# A nanobody against the helical face of an HPt domain

A methionine sits at the heart of this site, its flexible, sulfur-bearing side chain offered by a helix and surrounded by other nonpolar residues. It belongs to the target, an HPt domain-containing protein from Hymenobacter coccineus. All structures and binding outcomes here are computed predictions, and none comes from an experiment.

Target sequence: MARRAPSVAPPRPGPLYDLSAVRQMVGDNESFVRHLVGVFCTSTPPILEALRQALAQADWPALADAAHHLKSSLYGMGVAPLFDAIRELEACEAQSLTPARAAWLVGEITAVTAEVMASLAQAFPGV

Starting nanobody sequence: DVQLQASGGGSVQAGGSLRLSCVASQNLDDFFVMGWYRQVPGSQRERVALITSSYIHYAGSVEGRFTISRDNAKNSIYLQMNNLKPEDSAVYYCRALNRNTYWGQGTQVTVSS

Here is the predicted structure of the unmutated complex.
Amino acid sequence: MARRAPSVAPPRPGPLYDLSAVRQMVGDNESFVRHLVGVFCTSTPPILEALRQALAQADWPALADAAHHLKSSLYGMGVAPLFDAIRELEACEAQSLTPARAAWLVGEITAVTAEVMASLAQAFPGV
Amino acid sequence: DVQLQASGGGSVQAGGSLRLSCVASQNLDDFFVMGWYRQVPGSQRERVALITSSYIHYAGSVEGRFTISRDNAKNSIYLQMNNLKPEDSAVYYCRALNRNTYWGQGTQVTVSS
Repeated sequence: MARRAPSVAPPRPGPLYDLSAVRQMVGDNESFVRHLVGVFCTSTPPILEALRQALAQADWPALADAAHHLKSSLYGMGVAPLFDAIRELEACEAQSLTPARAAWLVGEITAVTAEVMASLAQAFPGV
Repeated sequence: DVQLQASGGGSVQAGGSLRLSCVASQNLDDFFVMGWYRQVPGSQRERVALITSSYIHYAGSVEGRFTISRDNAKNSIYLQMNNLKPEDSAVYYCRALNRNTYWGQGTQVTVSS
């Protein structure tokens, strides 16, 4: 049986996300954990589209702004594989990123975030 | 480092109102979740209200009486507390989540019968 995992990258050593900080904050309120997961999954696709559009238009301030908005939810959801990538992208002007580097970062962020959302949908059906 | 400064506590008669403020040392967009907790001496801190950019949750004991809000321009969240009861007397704390969780200093709320 073929696995439906993304074919963009090899399996990562460790979790794609970590909800422990969220759970520490909300305690045993599983309904609020589910709501935060829902907020992440609903708000992320428009932000990813904003990254893609800013990149296509070479609009570096817009790219940095979209990265900044995504960073807080990636941090809160413990998406450690993307912590360095999202900070680098947010600092695209200060770091003088080449268009090729920025494109690679947007691609990686998009692919890993898609894996996260797919995994969350399985862990929290109905979200 | 993240610093949260809560204020606005005080003494009020039952049925009165108070508004708490919590100022963060950085933009609120840096936090995934923020909120208010309260503690009565000898007990654990209990969750009162949580807020994100698009979602709010209240403890059942305060729903309909308290309103949490945020003002990104002032790096602040607020707790409007109406129809206060003696049971609401506590030290109130704000809390924020990014990669870690952070507590603010407490502000005392005292509601007399």

That methionine is target Met25. Every replacement is made in the binder, and each variant is compared with the template, the best design so far. CDR1, CDR2 and CDR3 are the nanobody's binding loops.

## The loops around the nonpolar patch

Problem: What is the effect of phenylalanine in place of Val33 in CDR1?

Solution: Predicted binding is much weaker. The valine rests against target Met25 and Leu36, whereas the variant cannot be placed reliably on the target. A rigid ring is probably the wrong shape for this space.

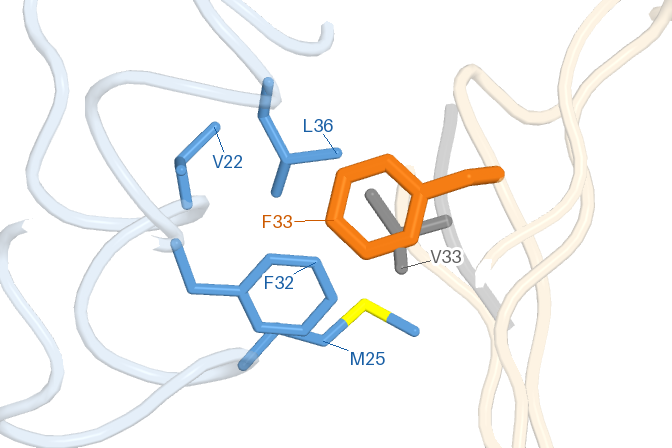
Phenylalanine (orange) in place of Val33 (gray), with target Val22, Met25, Phe32 and Leu36 in blue. These views use one predicted model apiece and draw its polar contacts as dashes; the text goes by what most predictions agree on, which may be fewer bonds.

Problem: How does a variant fare with valine in place of Ser54 in CDR2 and asparagine in place of Arg99 in CDR3?

Solution: It is far less likely to bind, by the model, and has no dependable pose. Binder Ser54 only grazes target Val39, while Arg99 lies against target Tyr75 and Phe83. Losing the arginine's reach is a plausible cause, but the replacements are not tested separately.

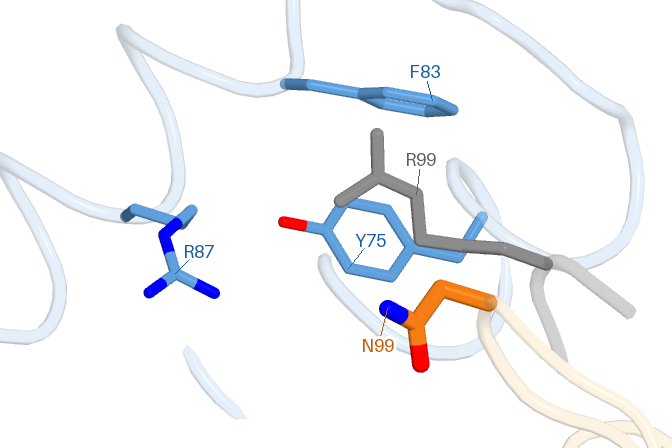
Asparagine in place of Arg99, with target Tyr75, Phe83 and Arg87.

Problem: What follows from isoleucine in place of Leu97 and serine in place of Thr101, both in CDR3?

Solution: Predicted binding is sharply reduced, and the docking becomes uncertain. Binder Leu97 nestles among target Ala21, Val22 and Met25, while Thr101 skims target Ala21, Gln24 and Met25. Both replacements look conservative, yet either could spoil the fit to this helix.

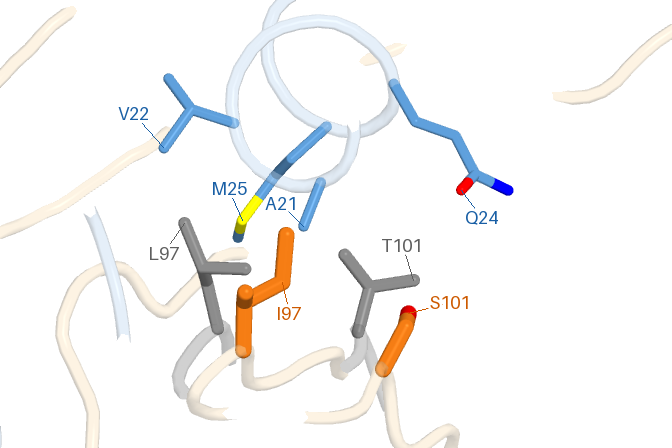
Isoleucine in place of Leu97 and serine in place of Thr101, with target Ala21, Val22, Gln24 and Met25.

Problem: What does histidine in place of the binder's Phe32, in CDR1, do?

Solution: It is predicted to weaken binding. The phenylalanine touches target Val22, Leu36, Ser73, Gly76 and Met77, of which histidine keeps only Leu36 and Gly76. A smaller, more polar ring seems to fill this hollow poorly. New contacts from binder Arg47 to the backbone of target Gln24, and from binder Thr52 to target Phe32, do not compensate.

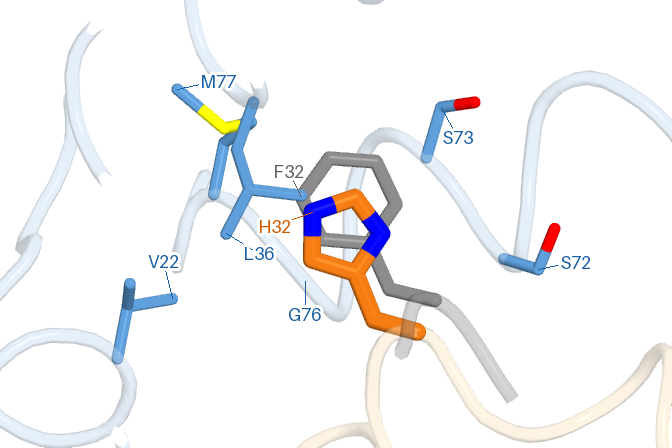
Histidine in place of binder Phe32, with target Val22, Leu36, Ser73, Gly76 and Met77.

## CDR3 and the helices beside it

Problem: How does tryptophan in place of Arg99 compare with the template?

Solution: Predicted binding is weaker. Tryptophan removes a positive charge near target Arg87 and still meets target Phe83, but loses target Tyr75. Spanning both rings may matter more than relieving the repulsion.

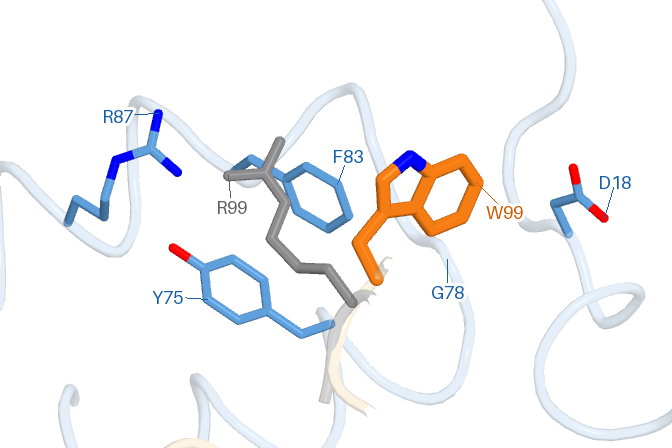
Tryptophan in place of Arg99, with target Tyr75, Phe83 and Arg87.

Problem: What happens with valine in place of Leu97?

Solution: This variant is much less likely to bind, by the model, which finds no convincing arrangement for it. Valine is shorter and probably cannot reach into the surface formed by target Ala21, Val22 and Met25.

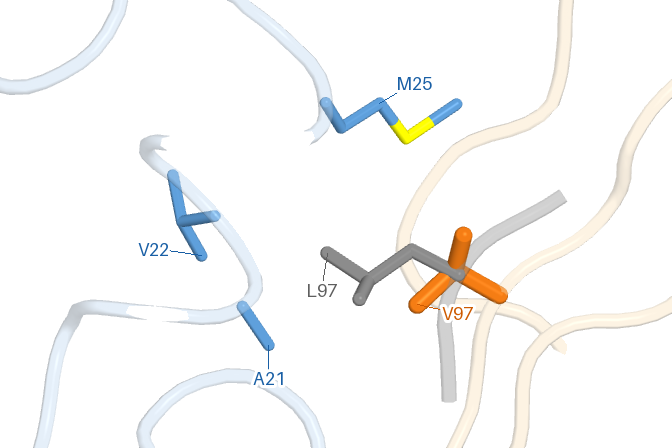
Valine in place of Leu97, with target Ala21, Val22 and Met25.

Problem: What about phenylalanine in place of Leu97?

Solution: The replacement is predicted to weaken binding greatly, leaving no trustworthy pose. Since both smaller and larger nonpolar residues fare badly, the patch at target Ala21, Val22 and Met25 appears to select leucine's particular shape.

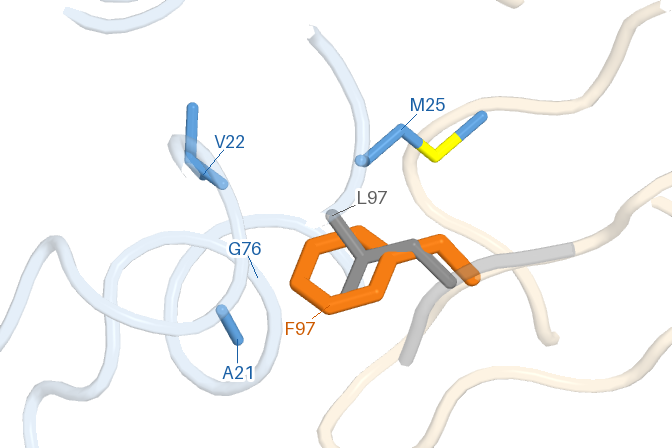
Phenylalanine in place of Leu97, with target Ala21, Val22, Met25 and Gly76.

Problem: What is the outcome of glycine in place of Thr101?

Solution: Predicted binding is far weaker, and the complex is poorly defined. The threonine's faint contact with target Ala21, Gln24 and Met25 does not explain so large an effect. Glycine may loosen the base of CDR3, which a branched side chain would help hold in shape.

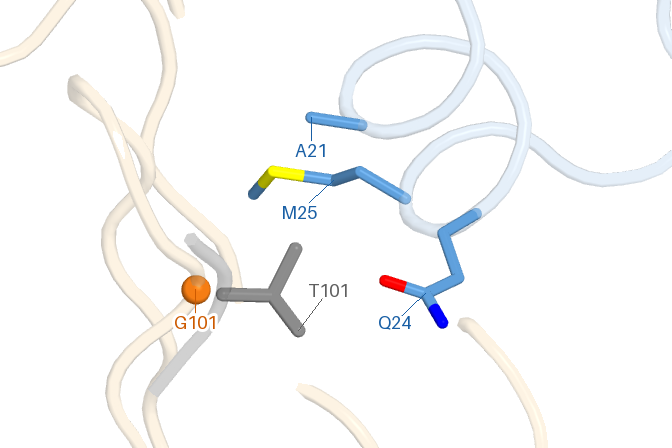
Glycine in place of Thr101, with target Ala21, Gln24 and Met25.

## The rim and floor of the interface

Problem: How does leucine in place of Asp30, in CDR1, affect the design?

Solution: Predicted binding is reduced. The aspartate only brushes target His68 and Ser72, whereas leucine settles against His68. That added contact may be worth less than a negative charge on this polar rim, near target Lys71.

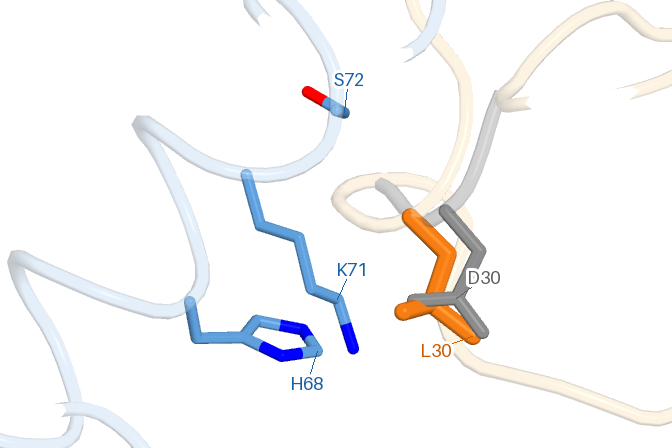
Leucine in place of Asp30, with target His68, Lys71 and Ser72.

Problem: What comes of methionine in place of Gly35 in CDR1, together with tryptophan in place of Thr101 in CDR3?

Solution: By the model, binding becomes far less likely, and no clear pose emerges. Both original residues lie just within reach of target Met25. Added bulk could crowd it, though neither replacement can be blamed alone.

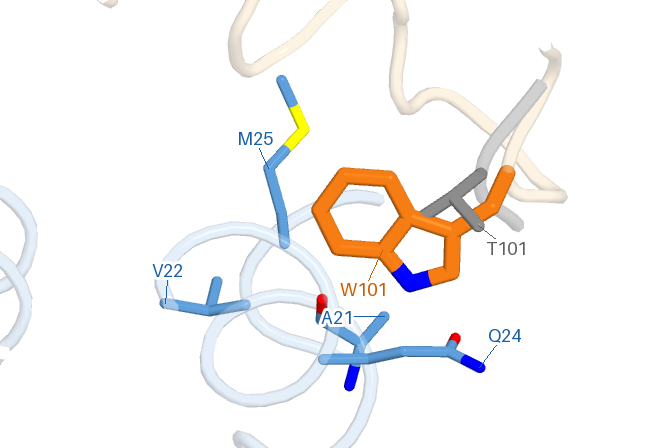
Tryptophan in place of Thr101, with the variant laid onto the template's pose beside target Ala21, Val22, Gln24 and Met25.

Problem: What happens with arginine in place of Ser53 in CDR2?

Solution: It is predicted to strengthen binding, and this variant becomes the template. Serine has no lasting partner, but the long arginine lies against target His69 and hydrogen-bonds to it, which probably explains the gain. Binder Asp29 also engages His69, and binder Thr101 hydrogen-bonds to target Gln24. Binder Phe32 and Arg47 lose their packing against target Val22 and Val26, respectively.

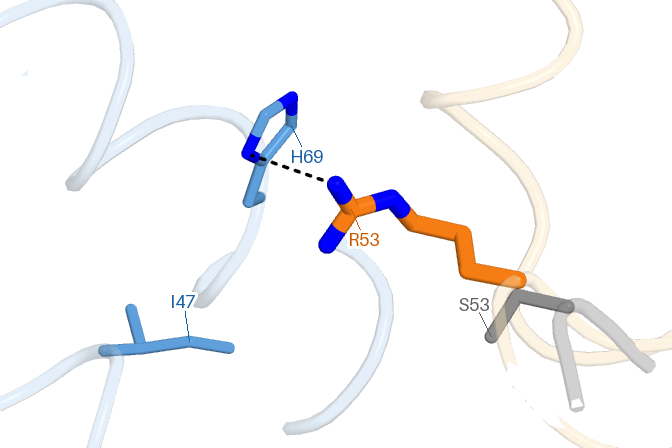
Arginine in place of Ser53, with target Ile47 and His69.

Problem: What is the effect of leucine in place of Arg53?

Solution: Predicted binding is weaker, so arginine stays. Leucine loses the hold on target His69, and binder Leu97 slips from target Gly76. Considered alongside serine, this suggests that the position needs both length and a polar tip.

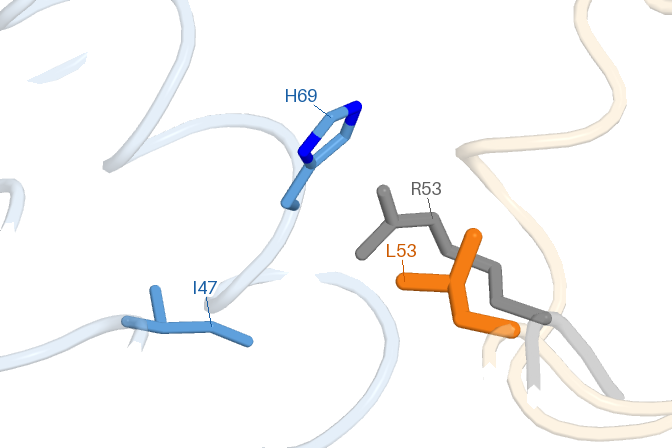
Leucine in place of Arg53, with target Ile47 and His69.

Problem: How does tyrosine in place of Leu50, in CDR2, fare?

Solution: Predicted binding is greatly reduced. In this template the leucine touches target Phe32, and tyrosine keeps that contact while adding target Val26. The contacts therefore do not explain the loss, though a bulky ring with a hydroxyl may sit badly in this nonpolar spot.

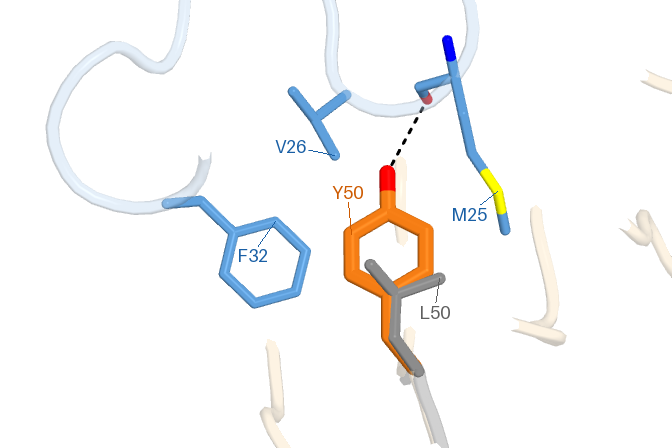
Tyrosine in place of Leu50, with target Met25, Val26 and Phe32.

Problem: What follows from glutamate in place of Gly35 in CDR1 and glycine in place of Arg95 in CDR3?

Solution: The pair is predicted to weaken binding severely, with no reliable placement on the target. Binder Arg95 hydrogen-bonds to the backbone of target Gln24 and leans on Gln24 and Met25. Removing that side chain, burying a charge beside Met25, or both could be responsible.

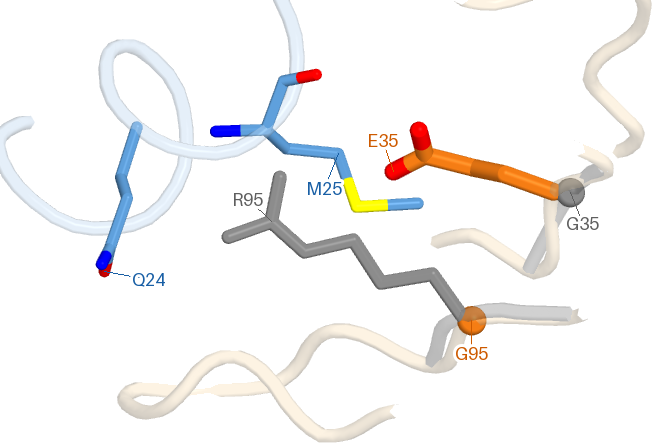
Glycine in place of Arg95 and glutamate in place of Gly35, with the variant laid onto the template's pose beside target Gln24 and Met25.

## CDR2 and its neighboring loops

Problem: What comes of threonine in place of Ser54 in CDR2 and glycine in place of Asn98 in CDR3?

Solution: Predicted binding is improved, and both replacements enter the template. Before and after, position 54 only grazes target Val39 and position 98 target Tyr75. Elsewhere, binder Asp30 trades a hydrogen bond to target His68 for a salt bridge with target Lys71. Binder Phe32 regains target Val22 and Leu36, while binder Asp29 releases target His69. The benefit may come from the loops resettling, and neither replacement can be credited alone.

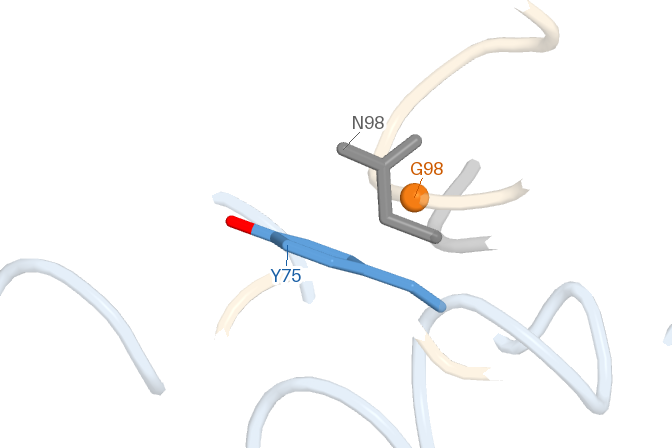
Glycine in place of Asn98, with target Tyr75.

Problem: What does methionine in place of Val33, in CDR1, do?

Solution: The variant is more likely to bind, by the model, and becomes the template. Valine at this stage touches only target Met25, whereas methionine also reaches target Val26 and Leu36. Its flexible chain presumably fills a space that phenylalanine's ring cannot fit. Binder Leu97 also picks up target Met25, and binder Asp29 gains contact with target His68 but loses its backbone hydrogen bond to target Ser72.

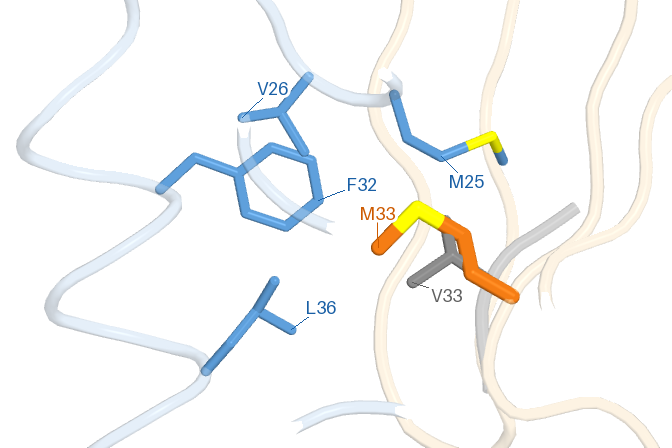
Methionine in place of Val33, with target Met25, Val26, Phe32 and Leu36.

Problem: How does valine in place of His57, in CDR2, compare with the template?

Solution: Predicted binding is essentially unchanged, and the template keeps histidine. Either side chain rests on target Phe32, although with valine present binder Leu50 loses touch with that ring. This contact does not seem to require histidine's chemistry.

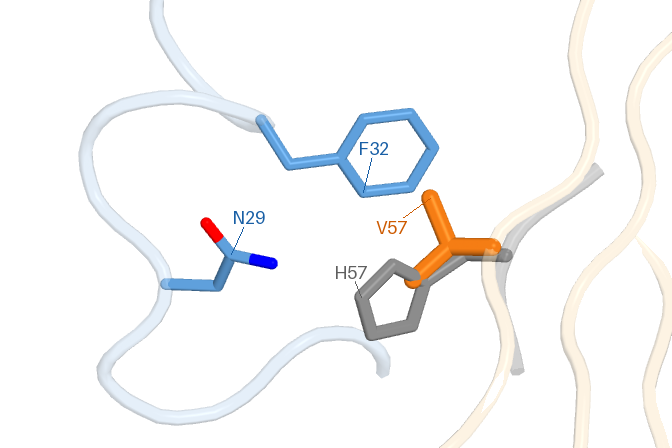
Valine in place of His57, with target Asn29 and Phe32.

## The interface as a whole

The best design overall has methionine in place of Val33, arginine in place of Ser53, threonine in place of Ser54 and glycine in place of Asn98. Its predicted binding is much stronger than the starting nanobody's, and its interface is modelled with confidence.

Final nanobody sequence: DVQLQASGGGSVQAGGSLRLSCVASQNLDDFFMMGWYRQVPGSQRERVALITRTYIHYAGSVEGRFTISRDNAKNSIYLQMNNLKPEDSAVYYCRALGRNTYWGQGTQVTVSS

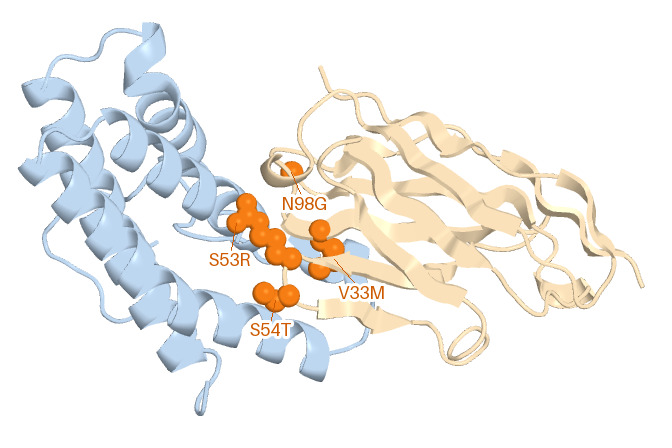
The whole final complex, with the target pale blue, the binder pale orange and the side chains that differ from the start as orange spheres.

The predictions favor a closely fitted nonpolar cover over target Met25 and its neighbors: phenylalanine at binder position 32, flexible methionine at 33, and leucines at 50 and 97. Around these, the binder's framework residues Tyr37 and Arg47 hydrogen-bond to the target backbone from Gln24 to Val26. Binder Arg95 flanks target Met25, and binder Tyr55 and His57 rest on target Phe32, with valine tolerated at 57.

At the rim, the predictions favor charged side chains. Binder Asp30 pairs with target Lys71, and binder Arg99 spans target Tyr75 and Phe83 while pairing with Asp84, despite like charges nearby at target Glu90 and Arg87, respectively. Arginine is also preferred at binder position 53, although its contact with target His69 does not persist in the final model.

The predictions argue against aromatic rings at binder positions 33, 50 and 97, a shorter side chain at 97, histidine at 32, glycine at 101, and nonpolar replacements for the rim charges. They also suggest keeping Gly35 small, with less certainty, because it changes only alongside other replacements.